# Designing a minibinder against an Ideonella Tsi6 domain protein

The surface this binder covers is mostly helical, with a small nonpolar patch bordered by polar and charged side chains. It belongs to a Tsi6 domain-containing protein from an unclassified Ideonella. Every structure and binding outcome described here is computed rather than measured.

Target sequence: MTHPSPIPQALTRCLELLQTHPHSQPLQSCKAQLEYLQELVDGRRQDAQRLNEIILGVYAAREFEALDMGFAEMLYAVEDVVKTLKA

Starting binder, 63 residues: MNASEPFSSGEYEREREAYTEASRLKNQGDRAGTLAVLLRLFDLRGVPEDSREYRRIMRLYFD

Modelled complex:
Amino acid sequence: MTHPSPIPQALTRCLELLQTHPHSQPLQSCKAQLEYLQELVDGRRQDAQRLNEIILGVYAAREFEALDMGFAEMLYAVEDVVKTLKA
Amino acid sequence: MNASEPFSSGEYEREREAYTEASRLKNQGDRAGTLAVLLRLFDLRGVPEDSREYRRIMRLYFD
Repeated sequence: MTHPSPIPQALTRCLELLQTHPHSQPLQSCKAQLEYLQELVDGRRQDAQRLNEIILGVYAAREFEALDMGFAEMLYAVEDVVKTLKA
Repeated sequence: MNASEPFSSGEYEREREAYTEASRLKNQGDRAGTLAVLLRLFDLRGVPEDSREYRRIMRLYFD
């Protein structure tokens, strides 16, 4: 059994949530951060110093555990990936 | 591709900058500075020490 990759999984869920909350600024910020991460891991970006600007775990804790716990857990999993990219 | 894109928008913009600073202090090994930034943010926002939000954010920066 393979685990889903956290970044594309979170981005897919983020886009679904944006369809019902299109003006949610936390969701728009998560989308931008997830797109950056996906591009970085795909080799389509070179600016890894922006990994220090990722705050998806803060948004999960503040906004998304109450709204959609599954999305919050996906964001925590992405934060674990960010830790490995920084190592 | 853009070399720099805005990540934060809306209501979190000022707090985003503070959390980004806490991340920079953490990366420098400055645990006292990291804690001071987080405690100030929790105080300004009224985040209780016994809340899930407090525990989650503390774990993000100190685990």

The binder has an opening loop followed by three helices. The loop rests F7 against target A32, Q33, Y36, R50 and E53. Helices 1 and 3 cover the nonpolar patch at target I55, G57 and V58, and form salt bridges with target R62 and E65. Each trial mutates the parent sequence, meaning the best design so far, and is compared with it. All mutations are in the binder.

Trial 1. E11R + Y12S + S23T is predicted to impair binding. In the parent sequence, Y12 on helix 1 lies against target P26, S23 grazes target N52, and loop residue E11 has no stable partner. The variant cannot be placed on the target with confidence, so there are no reliable new contacts to show which mutation is responsible.

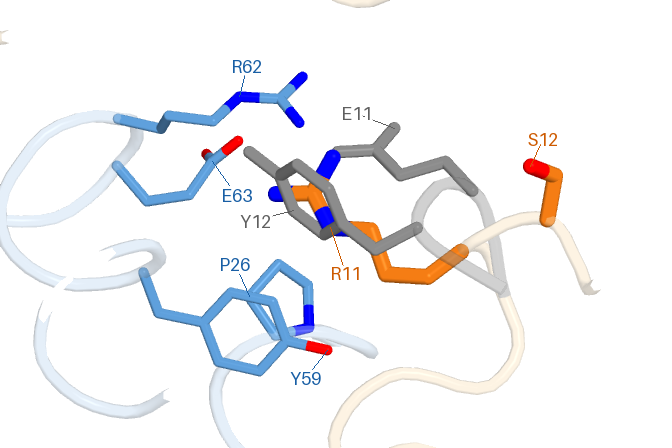
Y12S and E11R, overlaid on the parent's pose near target P26, Y59, R62 and E63, with old side chains gray, new ones orange and target residues blue. Dashes in these pictures mark polar contacts in a single prediction; some don't hold up in repeat predictions, and the text doesn't count them.

Trial 2. Y12E leaves predicted binding about the same. Position 12 gives up its contact with target P26, and the glutamate instead forms a salt bridge with target R62 and both touches and hydrogen bonds to target Y59. Binder S8 loses its own bond to that tyrosine. Gains and losses appear to cancel, and the parent sequence stays.

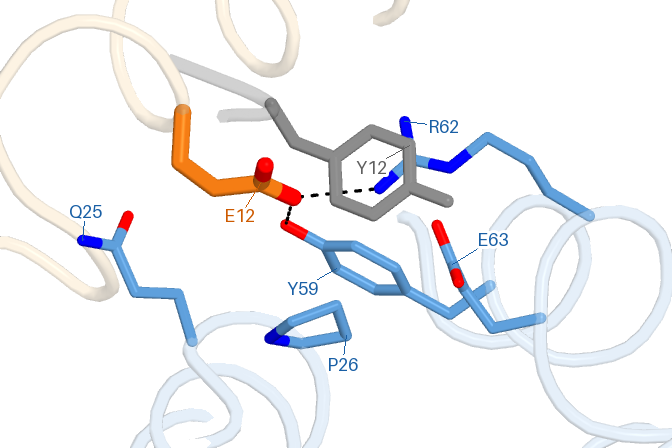
Y12E beside target Q25, P26, Y59, R62 and E63.

Trial 3. P6V + F7S + Y12H is predicted to be harmless, but brings no gain and is not kept. Neither V6 nor S7 holds a steady contact, so the loop loses everything F7 touched, along with the hydrogen bonds from binder E5 and S8. The binder shifts: H12 meets target Q25 and P26, Y19 reaches target I55, and Y61 reaches target V58. These contacts may compensate for the loop's losses.

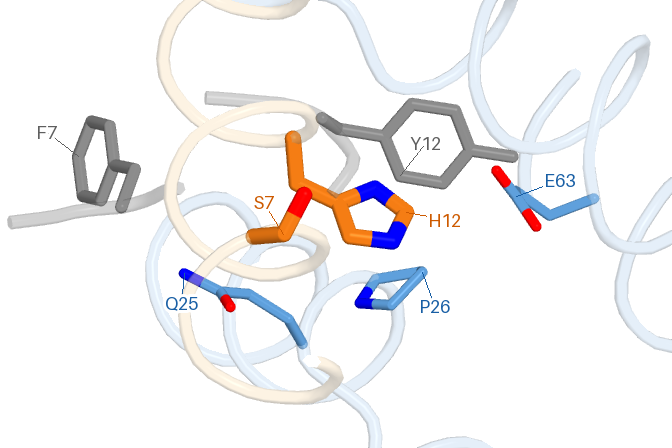
F7S and Y12H near target Q25, P26 and E63, with the old binder overlaid on the new pose.

Trial 4. With G10L, the design is less likely to bind, by the model. The loop glycine has no consistent target contact, and the variant's placement is uncertain. Glycine permits backbone shapes that leucine disfavors, which could matter just before helix 1, but the contacts offer no explanation.

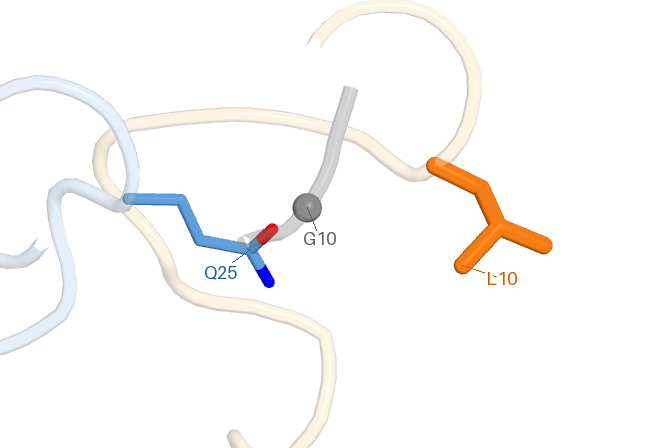
G10L near target Q25, overlaid on the parent's pose.

Trial 5. E15D is predicted to be neutral and is not adopted. Although one carbon shorter, aspartate preserves the salt bridge from helix 1 to target R62, while binder R45 stops resting against that arginine. Charge seems to matter more than length at position 15.

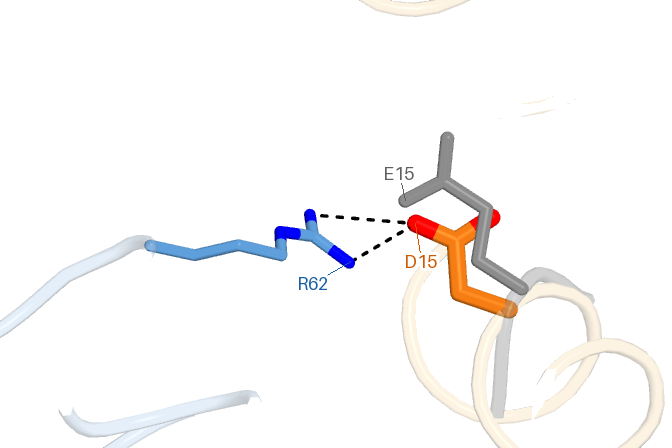
E15D beside target R62.

Trial 6. With R16H, the modelled interface improves greatly. Both side chains lie against target I55 from helix 1, but histidine adds a hydrogen bond to the backbone of target E53. Elsewhere, binder Y19, R24 and I57 gain contacts with target I55, N52 and V58, respectively. A compact ring that can both pack and hydrogen bond probably seats the helix better than a long, flexible arginine. This variant becomes the parent sequence.

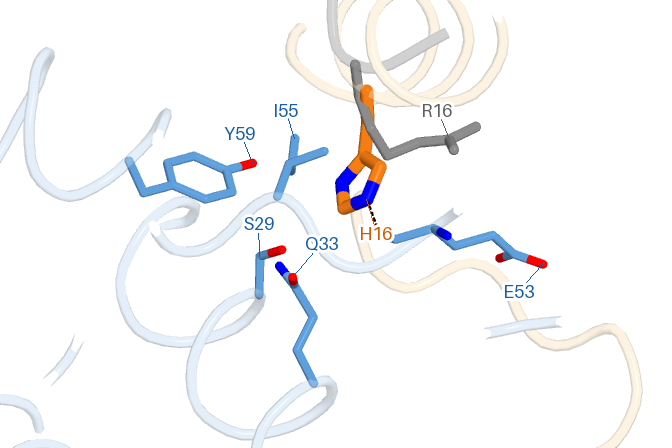
R16H among target S29, Q33, E53, I55 and Y59.

Trial 7. H16W is predicted to weaken binding sharply. Tryptophan spreads across target I55, V58, Y59 and R62 and hydrogen bonds to target Q25, but the bond to the target E53 backbone disappears. Binder Y12 also leaves target Q25 and P26, and S23 loses its packing against target N52. The larger ring seems to gain its contacts at its neighbors' expense, so H16 stays.

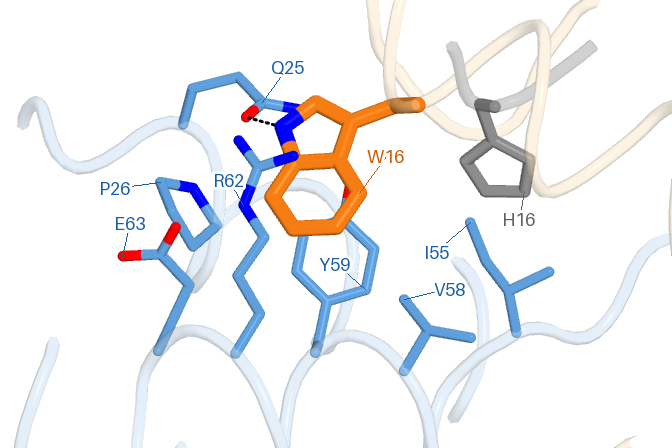
H16W with target Q25, I55, V58, Y59 and R62.

Trial 8. E15I + R24Y + R52Y is predicted to be very harmful. On helix 1, isoleucine cannot replace the salt bridge to target R62, and Y24 only brushes target N52, where arginine made fuller contact. On helix 3, Y52 touches and hydrogen bonds to target E65 but lacks the charge to pair with it. Losing two salt bridges is a plausible cause, though neither loss is isolated.

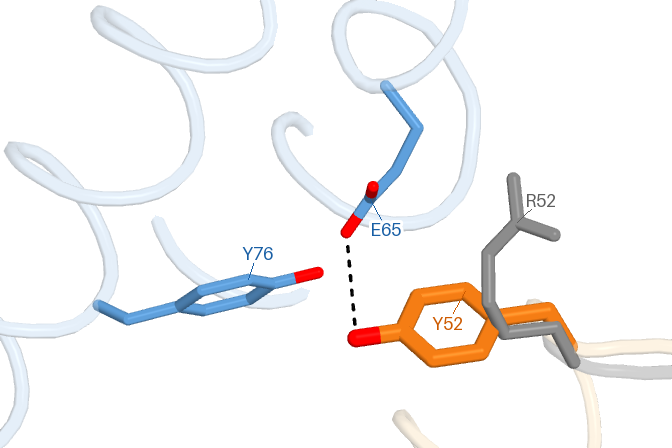
R52Y near target E65 and Y76.

Trial 9. Y19F + R52N + E53I makes the design much less likely to bind, by the model. F19 still covers target I55 and V58, and I53 on helix 3 still touches target R62. At binder position 52, however, the salt bridge to target E65 becomes a neutral hydrogen bond. Binder R45 also loses its packing against target R62, while R56 gains a bond to target Y76. The missing charge pair echoes trial 8, although the other mutations may contribute.

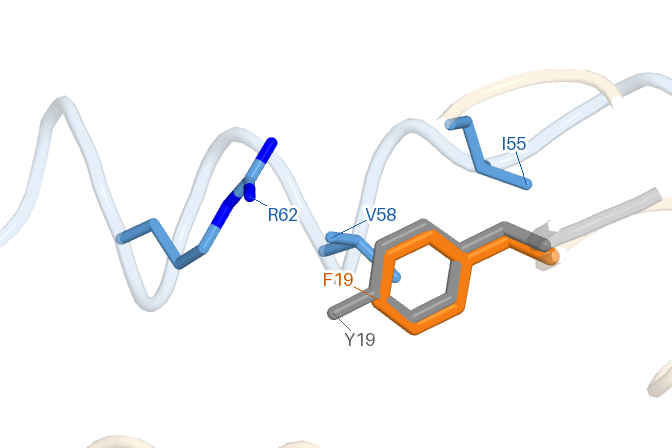
Y19F beside target I55, V58 and R62.

Trial 10. A3F + S23N + L44K is predicted to strengthen binding. On helix 1, S23 already touches target N52 and hydrogen bonds to its backbone. Asparagine, whose amide both donates and accepts hydrogen bonds, keeps those contacts and adds a bond to the backbone of target I54. F3 in the loop and K44 on helix 2 have no steady partners, and binder I57 slips off target V58. S23N is the likeliest contributor, but is not tested alone. All three mutations enter the parent sequence.

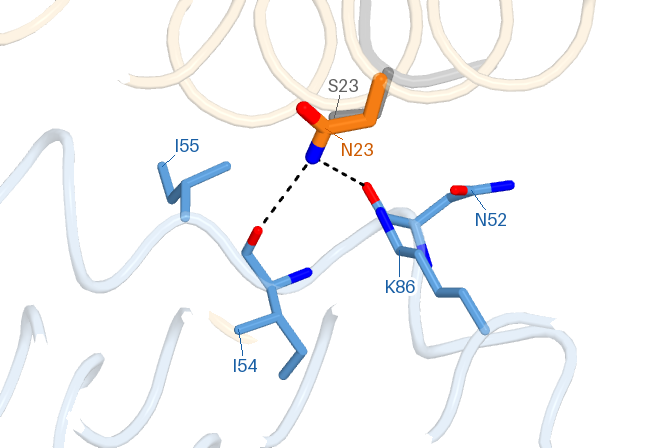
S23N with target N52, I54, I55 and K86.

Trial 11. The modelled interface deteriorates with T20V. Replacing a hydroxyl with a methyl moves this helix 1 residue's contacts from target N52 and E53 to E53 and I55. Binder H16 trades its bond to the target E53 backbone for one to target Y59, and N23 loses packing against target N52. Threonine may help keep both neighbors aligned, and it is retained.

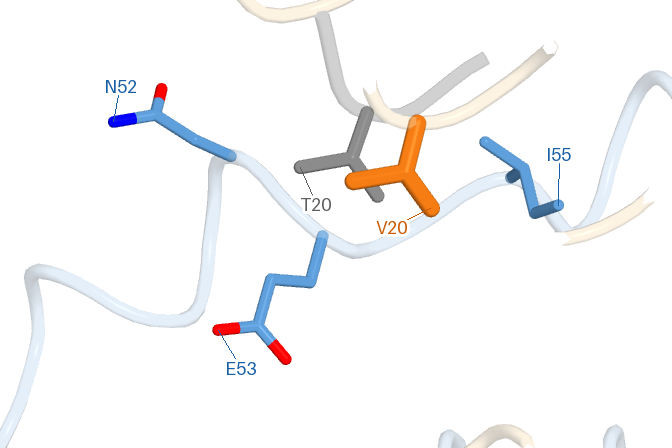
T20V beside target N52, E53 and I55.

Trial 12. P6W + N23Q + R56K is predicted to impair binding severely. W6 gains a loop contact with target A32, and Q23 keeps both backbone bonds while adding a hydrogen bond to target K86. The evident loss is on helix 3, where K56 still meets target A61 and Y76 but no longer touches or pairs with E65. That loss may outweigh the additions, though the three effects cannot be separated.

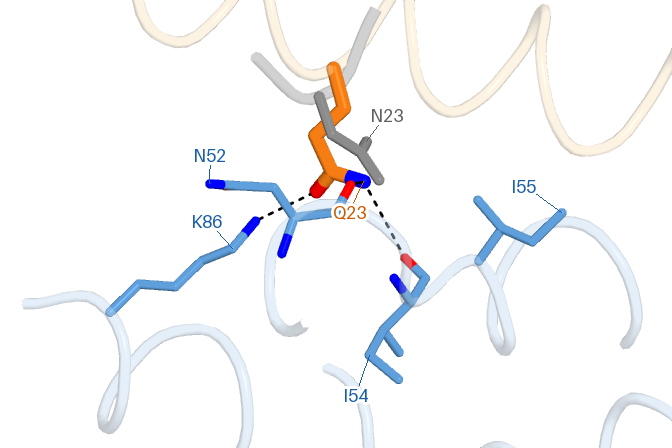
N23Q with target N52, I54, I55 and K86.

Trial 13. Y12E, now in the updated parent sequence, again makes little predicted difference. Glutamate keeps the tyrosine's contact with target Q25, loses P26 and gains a salt bridge to R62. Meanwhile, binder F3 settles against target A32, Q33 and Y36. The exchange looks roughly even, and Y12 remains.

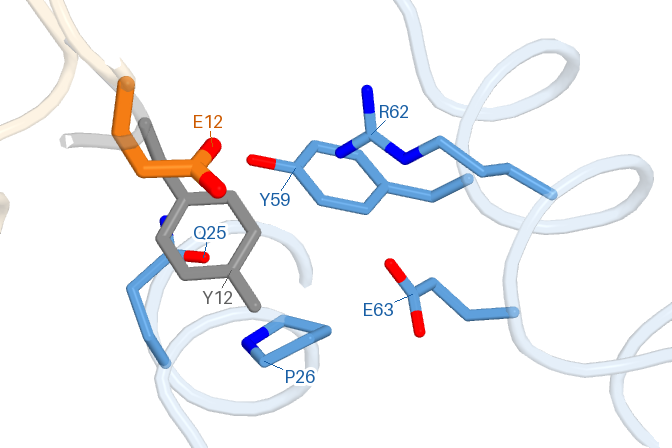
Y12E among target Q25, P26, Y59, R62 and E63.

Trial 14. With R45K + L60A + Y61F, the modelled interface deteriorates markedly. K45 on helix 2 keeps a positive charge near target R62 while losing the arginine's packing there. On helix 3, alanine loses the leucine's contacts with target G57 and Y76, and position 61 only skims target V58 with either ring. Lost packing at positions 45 and 60 could each contribute.

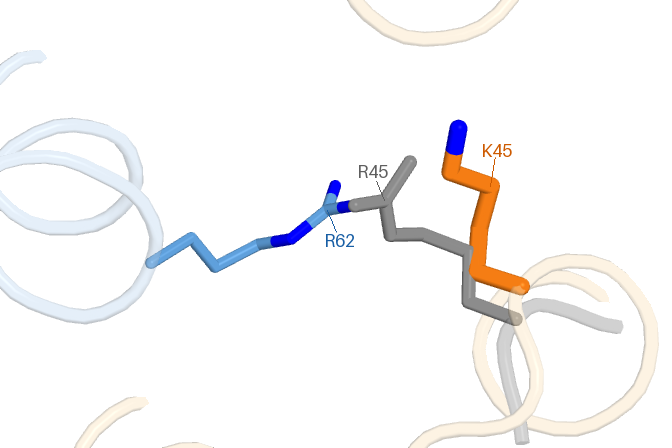
R45K beside target R62.

Trial 15. Y12Q is predicted to be harmful. Where tyrosine lies against target Q25 and P26, glutamine only grazes Q25. Binder H16 also loses its bond to the target E53 backbone, although F3 gains contacts with target S29, A32 and Q33. Glutamine resembles glutamate in size but cannot form its salt bridge, which may explain why it fares worse.

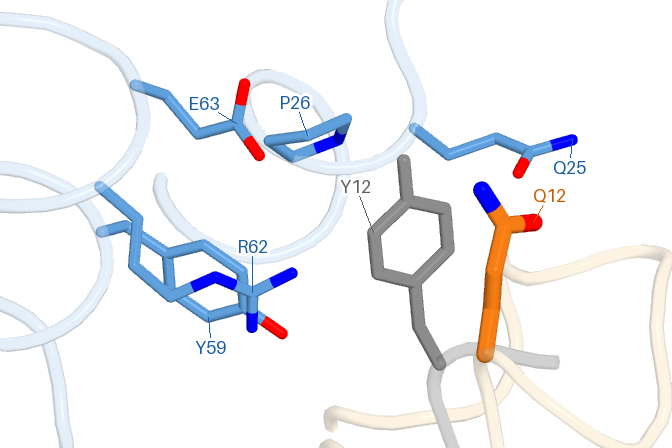
Y12Q near target Q25, P26, Y59, R62 and E63.

Trial 16. R52S + R56K + Y61V, all on helix 3, is predicted to weaken binding greatly. S52 scarcely reaches target E65, removing one salt bridge. K56 keeps the other but loses target A61 and Y76, and V61 gives up a faint contact with target V58. Binder I57 regains that valine, while N23 loses its bond to the target I54 backbone. A poorer hold around target E65 is again a likely factor, and the parent sequence stands.

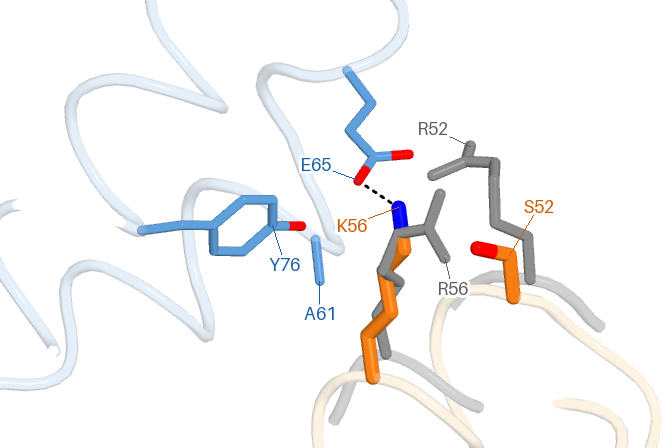
R56K and R52S with target A61, E65 and Y76.

The best design overall comes from trial 10 and carries A3F + R16H + S23N + L44K. By the model, it is far more likely to bind than the starting design, and its interface is predicted with confidence.

Final sequence: MNFSEPFSSGEYEREHEAYTEANRLKNQGDRAGTLAVLLRLFDKRGVPEDSREYRRIMRLYFD

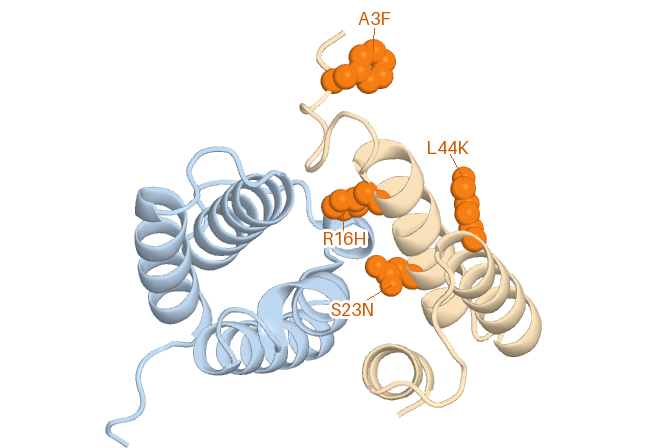
The final complex, with the target pale blue, the binder pale orange and side chains that differ from the start as orange spheres.

Against this target, the predictions favor compact polar side chains on helix 1 that reach the target's backbone. The clearest case is binder H16, which bonds to target E53 while touching I55; every variant that loses this bond fares worse. Binder N23 bonds to target N52 and I54, although its benefit is seen only in combination. Between them, threonine is favored over valine at position 20, and the ring of Y19 covers target I55 and V58.

At the charged edge, the predictions favor an acid of either length at binder position 15 for target R62, and arginines at 52 and 56 for target E65, with L60 covering target G57 and Y76. Support for these arginines and the leucine comes only from combined mutations. Position 12 accepts either a ring against target P26 or a glutamate paired with target R62, and even the extensive contacts of F7 appear replaceable if the binder shifts. The predictions argue against leucine at 10, glutamine at 12, a bulky tryptophan at 16, and combinations that give up either salt bridge to target E65.